Client: The target is the ribosomal processing cysteine protease Prp from Lachnospiraceae.

Target sequence: MIRVTVLKDQNLYREFSCIGHAGFDEYGQDIVCAAVSMLVINTINSISSFTKDAISVSSNEEEGRIVCQLPESYSDGCKLLIDSMLLGIREVSEQYGPEFITLTIKEV

Starting nanobody, numbered sequentially along the chain: QVQLVESGGGLVQAGGSLRLSCAASGRTSSIYVMAWFRQAPGKEREFVAAVTKNGSTFYADSVKGRFTISRDNAKNTVFLQMNSLKPEDTAVYYCAAGTNLFGLFRPEAYDYWGQGTQVTVSS

Predicted complex (target, then binder):
Amino acid sequence: MIRVTVLKDQNLYREFSCIGHAGFDEYGQDIVCAAVSMLVINTINSISSFTKDAISVSSNEEEGRIVCQLPESYSDGCKLLIDSMLLGIREVSEQYGPEFITLTIKEV
Amino acid sequence: QVQLVESGGGLVQAGGSLRLSCAASGRTSSIYVMAWFRQAPGKEREFVAAVTKNGSTFYADSVKGRFTISRDNAKNTVFLQMNSLKPEDTAVYYCAAGTNLFGLFRPEAYDYWGQGTQVTVSS
Repeated sequence: MIRVTVLKDQNLYREFSCIGHAGFDEYGQDIVCAAVSMLVINTINSISSFTKDAISVSSNEEEGRIVCQLPESYSDGCKLLIDSMLLGIREVSEQYGPEFITLTIKEV
Repeated sequence: QVQLVESGGGLVQAGGSLRLSCAASGRTSSIYVMAWFRQAPGKEREFVAAVTKNGSTFYADSVKGRFTISRDNAKNTVFLQMNSLKPEDTAVYYCAAGTNLFGLFRPEAYDYWGQGTQVTVSS
């Protein structure tokens, strides 16, 4: 199961994280892991490449964990990229169900 | 076409600090990311930290909160401030530079490498 968590302060994204299983052999699980990982990684890289917003990212390959922290303020482009990522994650979640992926949005 | 020169390695006691630097020279205009990797004896080269031109930072979880990467874009120099050093941080530290951002946690993503500088943390 892949766990995506988003921390918000009112309308501002503060952090998003993705934690998943590594090296699992069930077919549906592997597909969901790959899809969500690509969405998250591509979004991080797009913010870094296409916007002037400086993000802070940490990763743990053994746990399959990526954490991205947003600056105090950020551009409309950064917001659009995160919204686009979440659209894709919701679509994957709807297609495969909660036993494969969860998306949690927390107010901080 | 790009040369990377590391400095700042050495011997330090556990809990101590070191600051590594890496100066890039040559055709540096295409460099978008600069990073530190490390390799302990008998282990594979592993990612430590990276910083991009726009100031985004990337860290291995094992060093987050202890190490700080920074970059002087005008001088094409990257720094790694290493605090609260542990014996498991003992390794040769390599500076790397790349022209794209995909796969930046992996050594294969980087086009240029320094010679490495030894960091030894004694208990």

Consultant: Every structure and binding outcome here is computed, not measured.

Client: What does N54->D + S56->N + Y59->M do in the binder's CDR2?

Consultant: It brings a large predicted loss. In the parent sequence, N54 hydrogen-bonds to the backbone of target S48, T51 and D53, S56 to that of I55, and Y59 pairs backbone to backbone with V57 and S59. The variant has no reliable placement. Aspartate cannot donate hydrogen bonds as asparagine does, which may matter, but the three mutations cannot be separated.

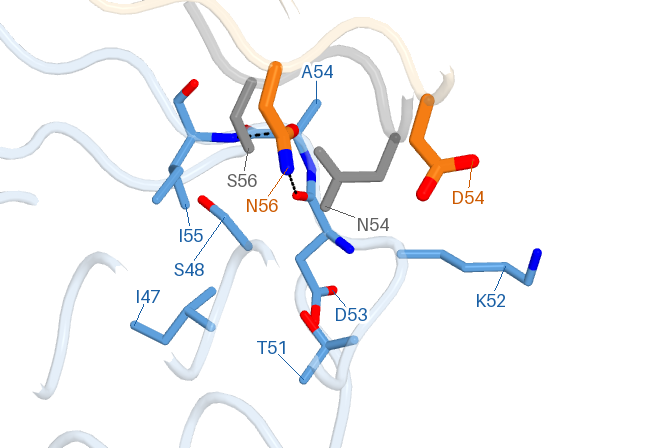
Binder S56->N and N54->D near target S48, T51, D53 and I55, with old side chains gray, new ones orange and target residues blue. Throughout, dashed lines are the polar contacts of just the one model drawn; a bond that most other predictions lack is treated as absent in the text.

Client: And S56->R alone?

Consultant: It scores far below the parent sequence, with no dependable pose. The small serine sits against target I55 and bonds to its backbone, so a long, charged arginine probably doesn't fit.

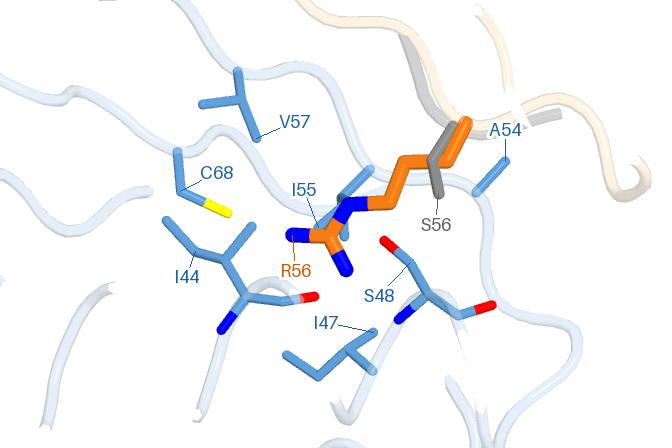
S56->R laid onto the parent's pose, near target I44, S48 and I55.

Client: What about G103->D in CDR3?

Consultant: The modelled interface improves, and this becomes the parent sequence. Glycine had no steady contact, and aspartate only grazes target N45. However, binder T52 gains a hydrogen bond to target S48, and the L101 backbone gains one to N45, suggesting an indirect effect through loop shape.

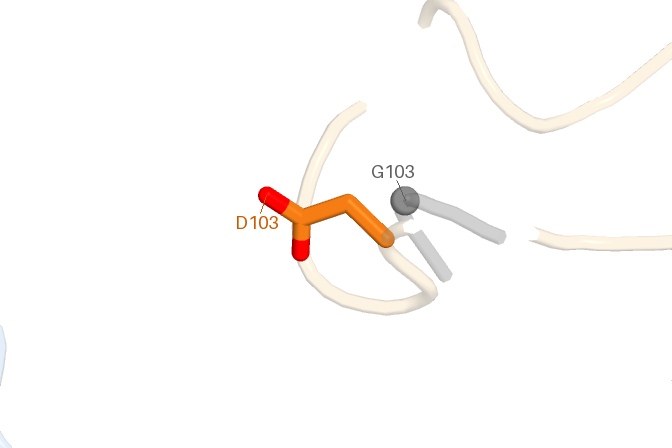
G103->D, with no target residue close enough to draw.

Client: What happens with N100->G, in the same loop?

Consultant: Computed binding goes up, so G100 is carried forward with D103. Neither asparagine nor glycine holds a contact here, but binder N54 adds a hydrogen bond to target S48, D103 settles against I41, and F105 against V57. Glycine's flexibility may help CDR3 seat itself.

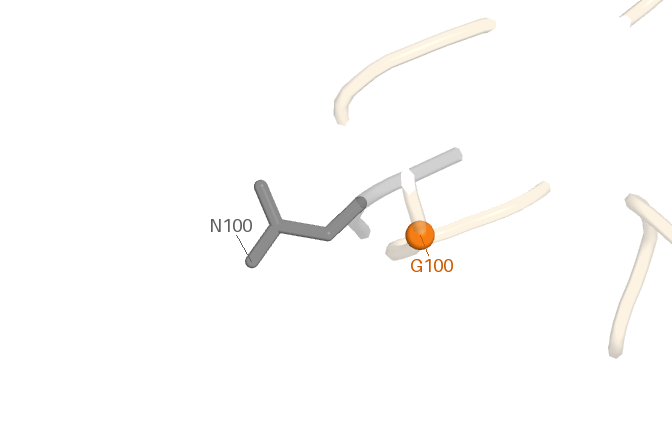
N100->G, with no target residue within drawing range.

Client: How does F58->V in CDR2 fare?

Consultant: The modelled interface deteriorates sharply, and the pose becomes uncertain. The phenylalanine ring covers target I44 and V57. Valine is also hydrophobic, but probably too short to bridge them.

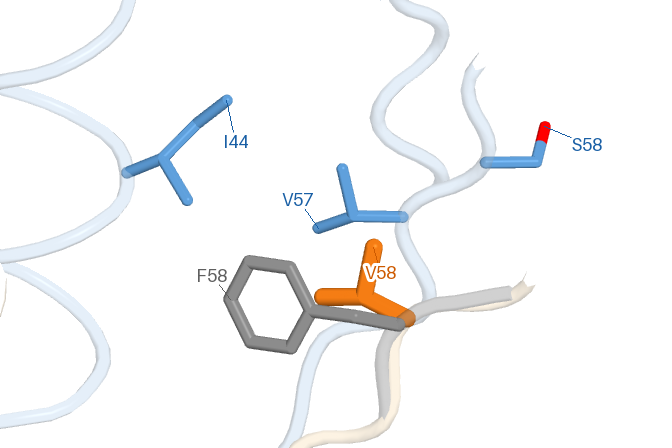
F58->V laid onto the parent's pose, beside target I44, V57 and S58.

Client: And Y32->F + F58->R + F102->M?

Consultant: That is a large predicted loss, with no trustworthy pose. Previously, Y32 in CDR1 hydrogen-bonded to target S48 and S49, F58 covered I44 and V57, and the F102 backbone in CDR3 bonded to N45. Removing a hydroxyl or putting charge on a hydrophobic patch could each be costly.

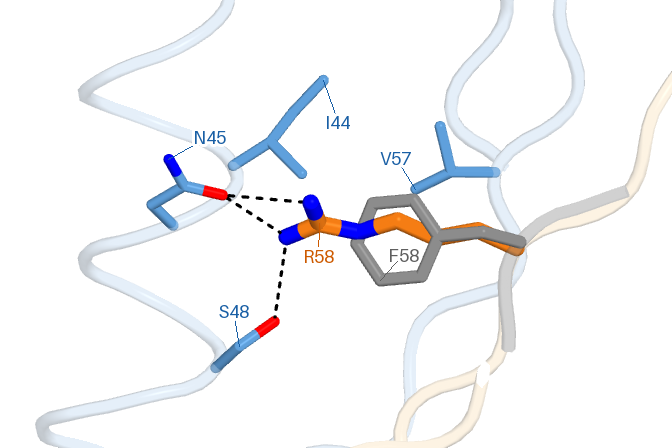
F58->R near target I44, N45, S48 and V57.

Client: What comes of T57->Y + F105->L + R106->Y?

Consultant: Computed binding drops steeply, and the binder can't be placed with confidence. In the parent sequence, T57 in CDR2 pairs with the backbone of target I55 and V57, F105 lies across V57, S58 and S59, and R106 has no steady contact. Losing the F105 ring may contribute, though nothing is isolated here.

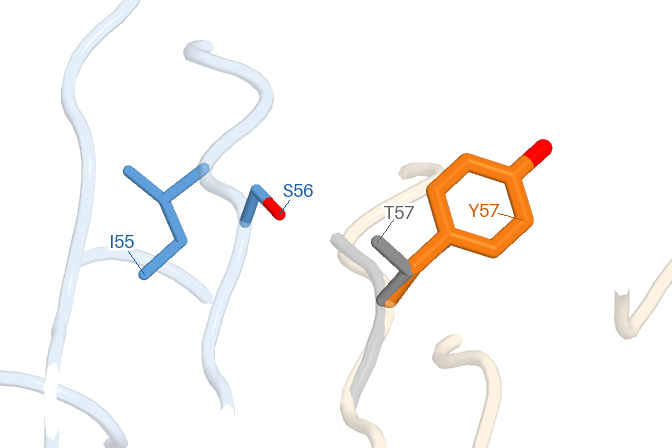
T57->Y beside target I55 and S56.

Client: What about G55->D in CDR2?

Consultant: This variant scores far below the parent sequence. Both residues merely brush target A54, yet binder Y32, T52 and N54 each lose a hydrogen bond to target S48. The turn may need a backbone shape that glycine adopts most easily.

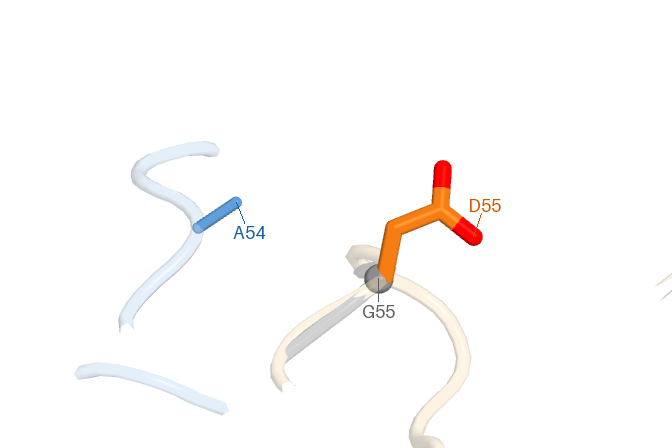
G55->D next to target A54.

Client: And Y32->N + N54->Q + D103->N?

Consultant: The modelled interface deteriorates badly. Binder N32 no longer reaches target S48 or S49, Q54 trades the asparagine's hydrogen bonds for contact with K52, and N103 only skims I41 and N45. New bonds from binder S56 and T57 apparently don't compensate. Glutamine may be too long for the site, though the blame could be shared.

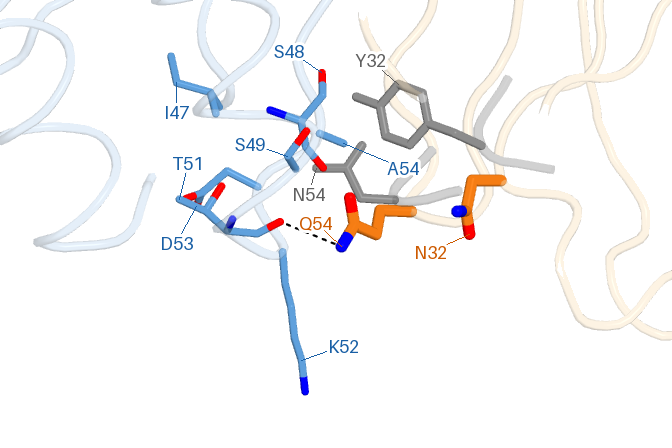
N54->Q and Y32->N near target S48, S49, T51, K52 and D53.

Client: What does F105->S do by itself?

Consultant: It gives a large predicted loss. Serine keeps none of the ring's contacts with target V57, S58 and S59. Binder F102 also loses its bond to target N45, and D103 leaves I41, so the ring seems to anchor CDR3.

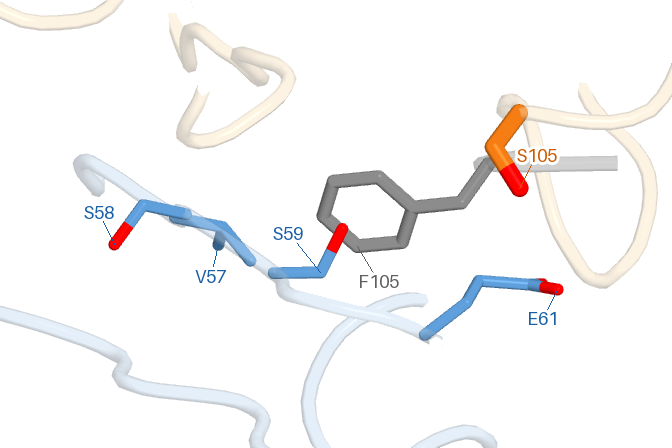
F105->S near target V57, S58, S59 and E61.

Client: How about I31->T + D103->L + D111->E?

Consultant: Computed binding falls a long way, with no reliable pose. Of the original residues, only D103 had a steady contact, with target I41. Leucine might seem a natural partner for isoleucine, but this combination doesn't reward it, and the cause is unresolved.

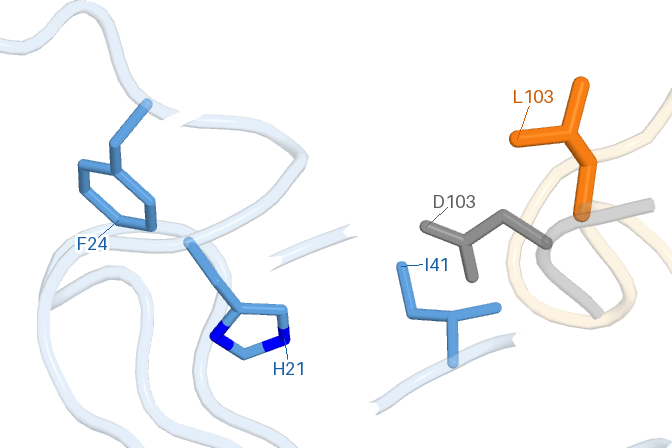
D103->L near target H21, F24 and I41.

Client: And D103->Y alone?

Consultant: It scores below the parent sequence. Tyrosine still rests on target I41, but binder N54 loses a hydrogen bond to S48, Y32 leaves S49, and framework D61 loses some contact with S59. The bulkier ring may nudge the binder out of position.

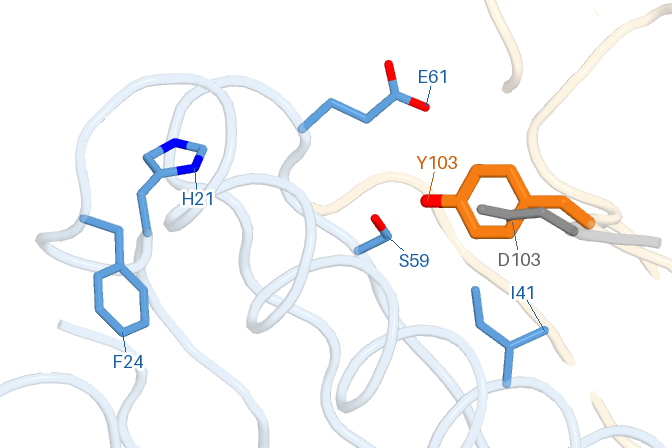
D103->Y among target H21, F24, I41, S59 and E61.

Client: What about R106->N in CDR3?

Consultant: The predicted loss is large. Neither residue holds a target contact, so direct interactions don't explain it. Farther away, binder T52 loses its bond to target S48, while Y32 shifts its bond to the S48 backbone and leaves S49. Arginine may support the loop or offer a helpful charge.

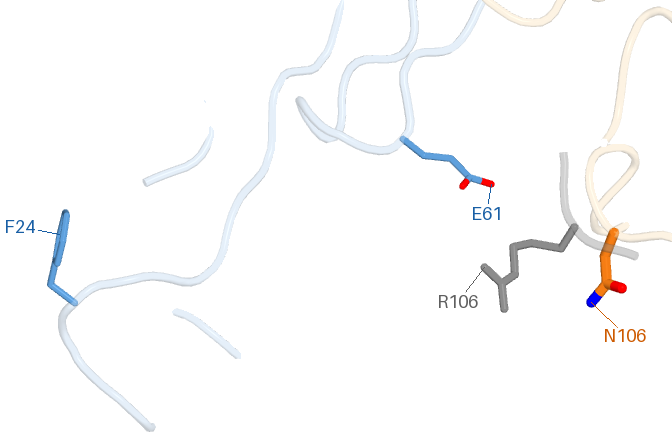
R106->N with target F24 and E61.

Client: How does S56->R + F102->L + D103->E compare?

Consultant: It scores far below the parent sequence, and its placement is uncertain. The original residues contacted target I55, N45 and I41, respectively. S56->R already brought a large loss alone, so this says little about the other two mutations.

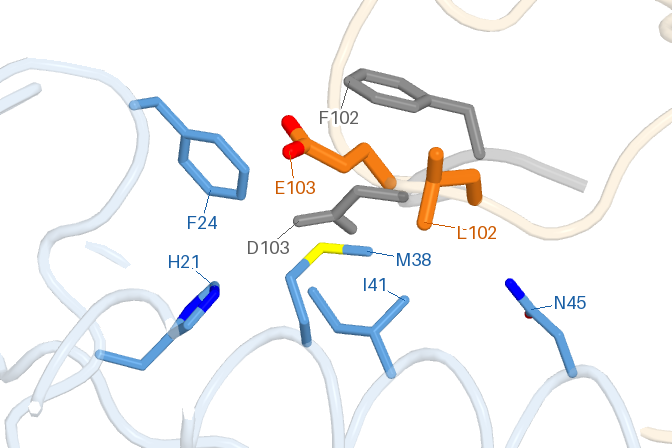
F102->L and D103->E laid onto the parent's pose, near target M38, I41 and N45.

Client: And F58->Y + Y59->H + R106->F?

Consultant: Computed binding goes down sharply. Binder Y58 still covers target I44 and V57 and adds a hydrogen bond to S48, H59 keeps the backbone pairing, and F106, like the arginine, has no steady contact. But binder T52 and N54 each lose a bond to S48. The new hydroxyl may disturb that network, or losing R106 may hurt again.

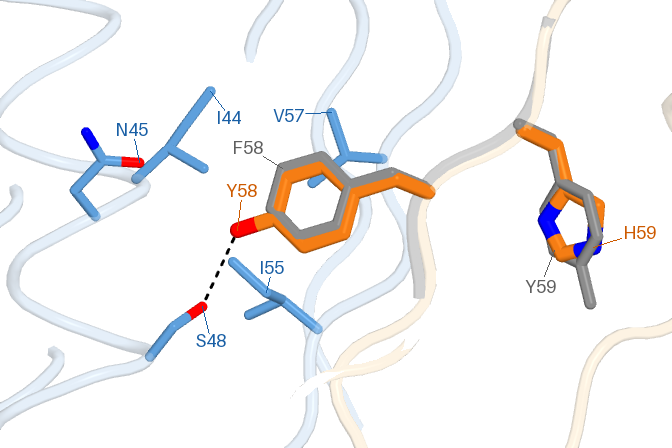
F58->Y and Y59->H near target I44, S48, I55 and V57.

Client: What of S29->D + I31->T in CDR1 + P107->R in CDR3?

Consultant: That is a predicted gain, and all three are kept. None of these positions has a steady target contact before or after. Binder Y32 moves its hydrogen bond to the backbone of target S48 and leaves S49, and N54 loses one bond to S48. The contacts don't explain the gain, and no single mutation can be credited.

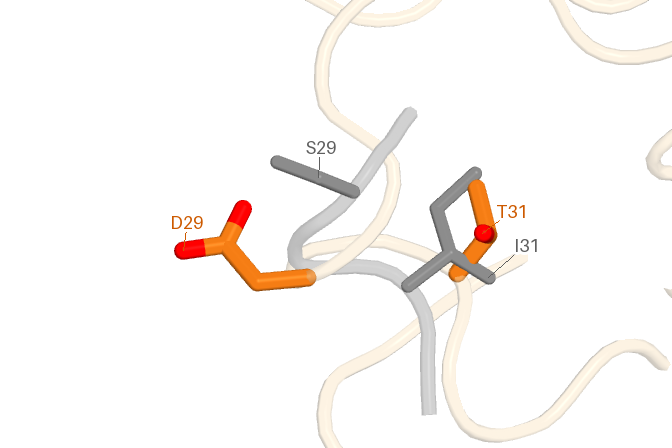
S29->D and I31->T, with no target residue near enough to show.

Client: Which design is best overall?

Consultant: The one carrying S29->D + I31->T + N100->G + G103->D + P107->R. It scores far above the start, with a confidently predicted interface.

Final sequence: QVQLVESGGGLVQAGGSLRLSCAASGRTDSTYVMAWFRQAPGKEREFVAAVTKNGSTFYADSVKGRFTISRDNAKNTVFLQMNSLKPEDTAVYYCAAGTGLFDLFRREAYDYWGQGTQVTVSS

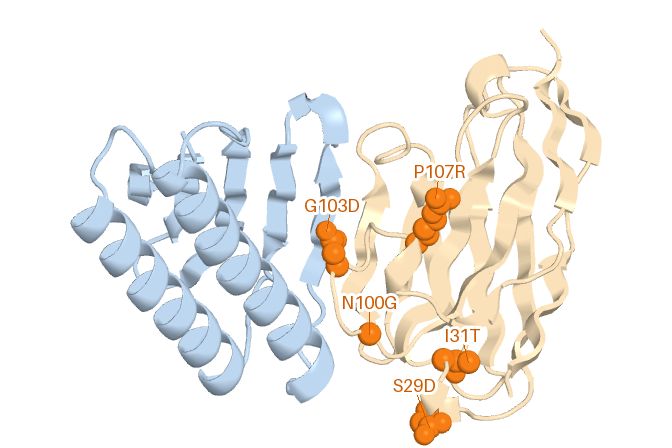
The final complex, target pale blue and binder pale orange, with side chains that differ from the start as orange spheres.

Client: So what does this target want from a binder?

Consultant: The predictions favor pairing with the target's I55 to S59 strand through the backbones of binder T57, Y59 and D61. In the framework, acidic D61 also forms a salt bridge with target R65, and K64 hydrogen-bonds to S58. Around target S48, they favor hydrogen bonding from Y32, T52 and N54, with glycine at binder 55 and a small polar residue at 56.

They also favor two phenylalanines: F58 over target I44 and V57, and F105 over V57, S58, S59 and I66. CDR3 does best with glycine at 100, aspartate at 103 against target I41 and arginine kept at 106, while the F102 backbone bonds to N45.

The predictions argue against shrinking either ring, adding bulky or charged side chains at 55 or 56, and placing tyrosine at 103. Every predicted gain comes from positions that had no steady contact, though G55 and R106 show that residues with little or no contact can still matter.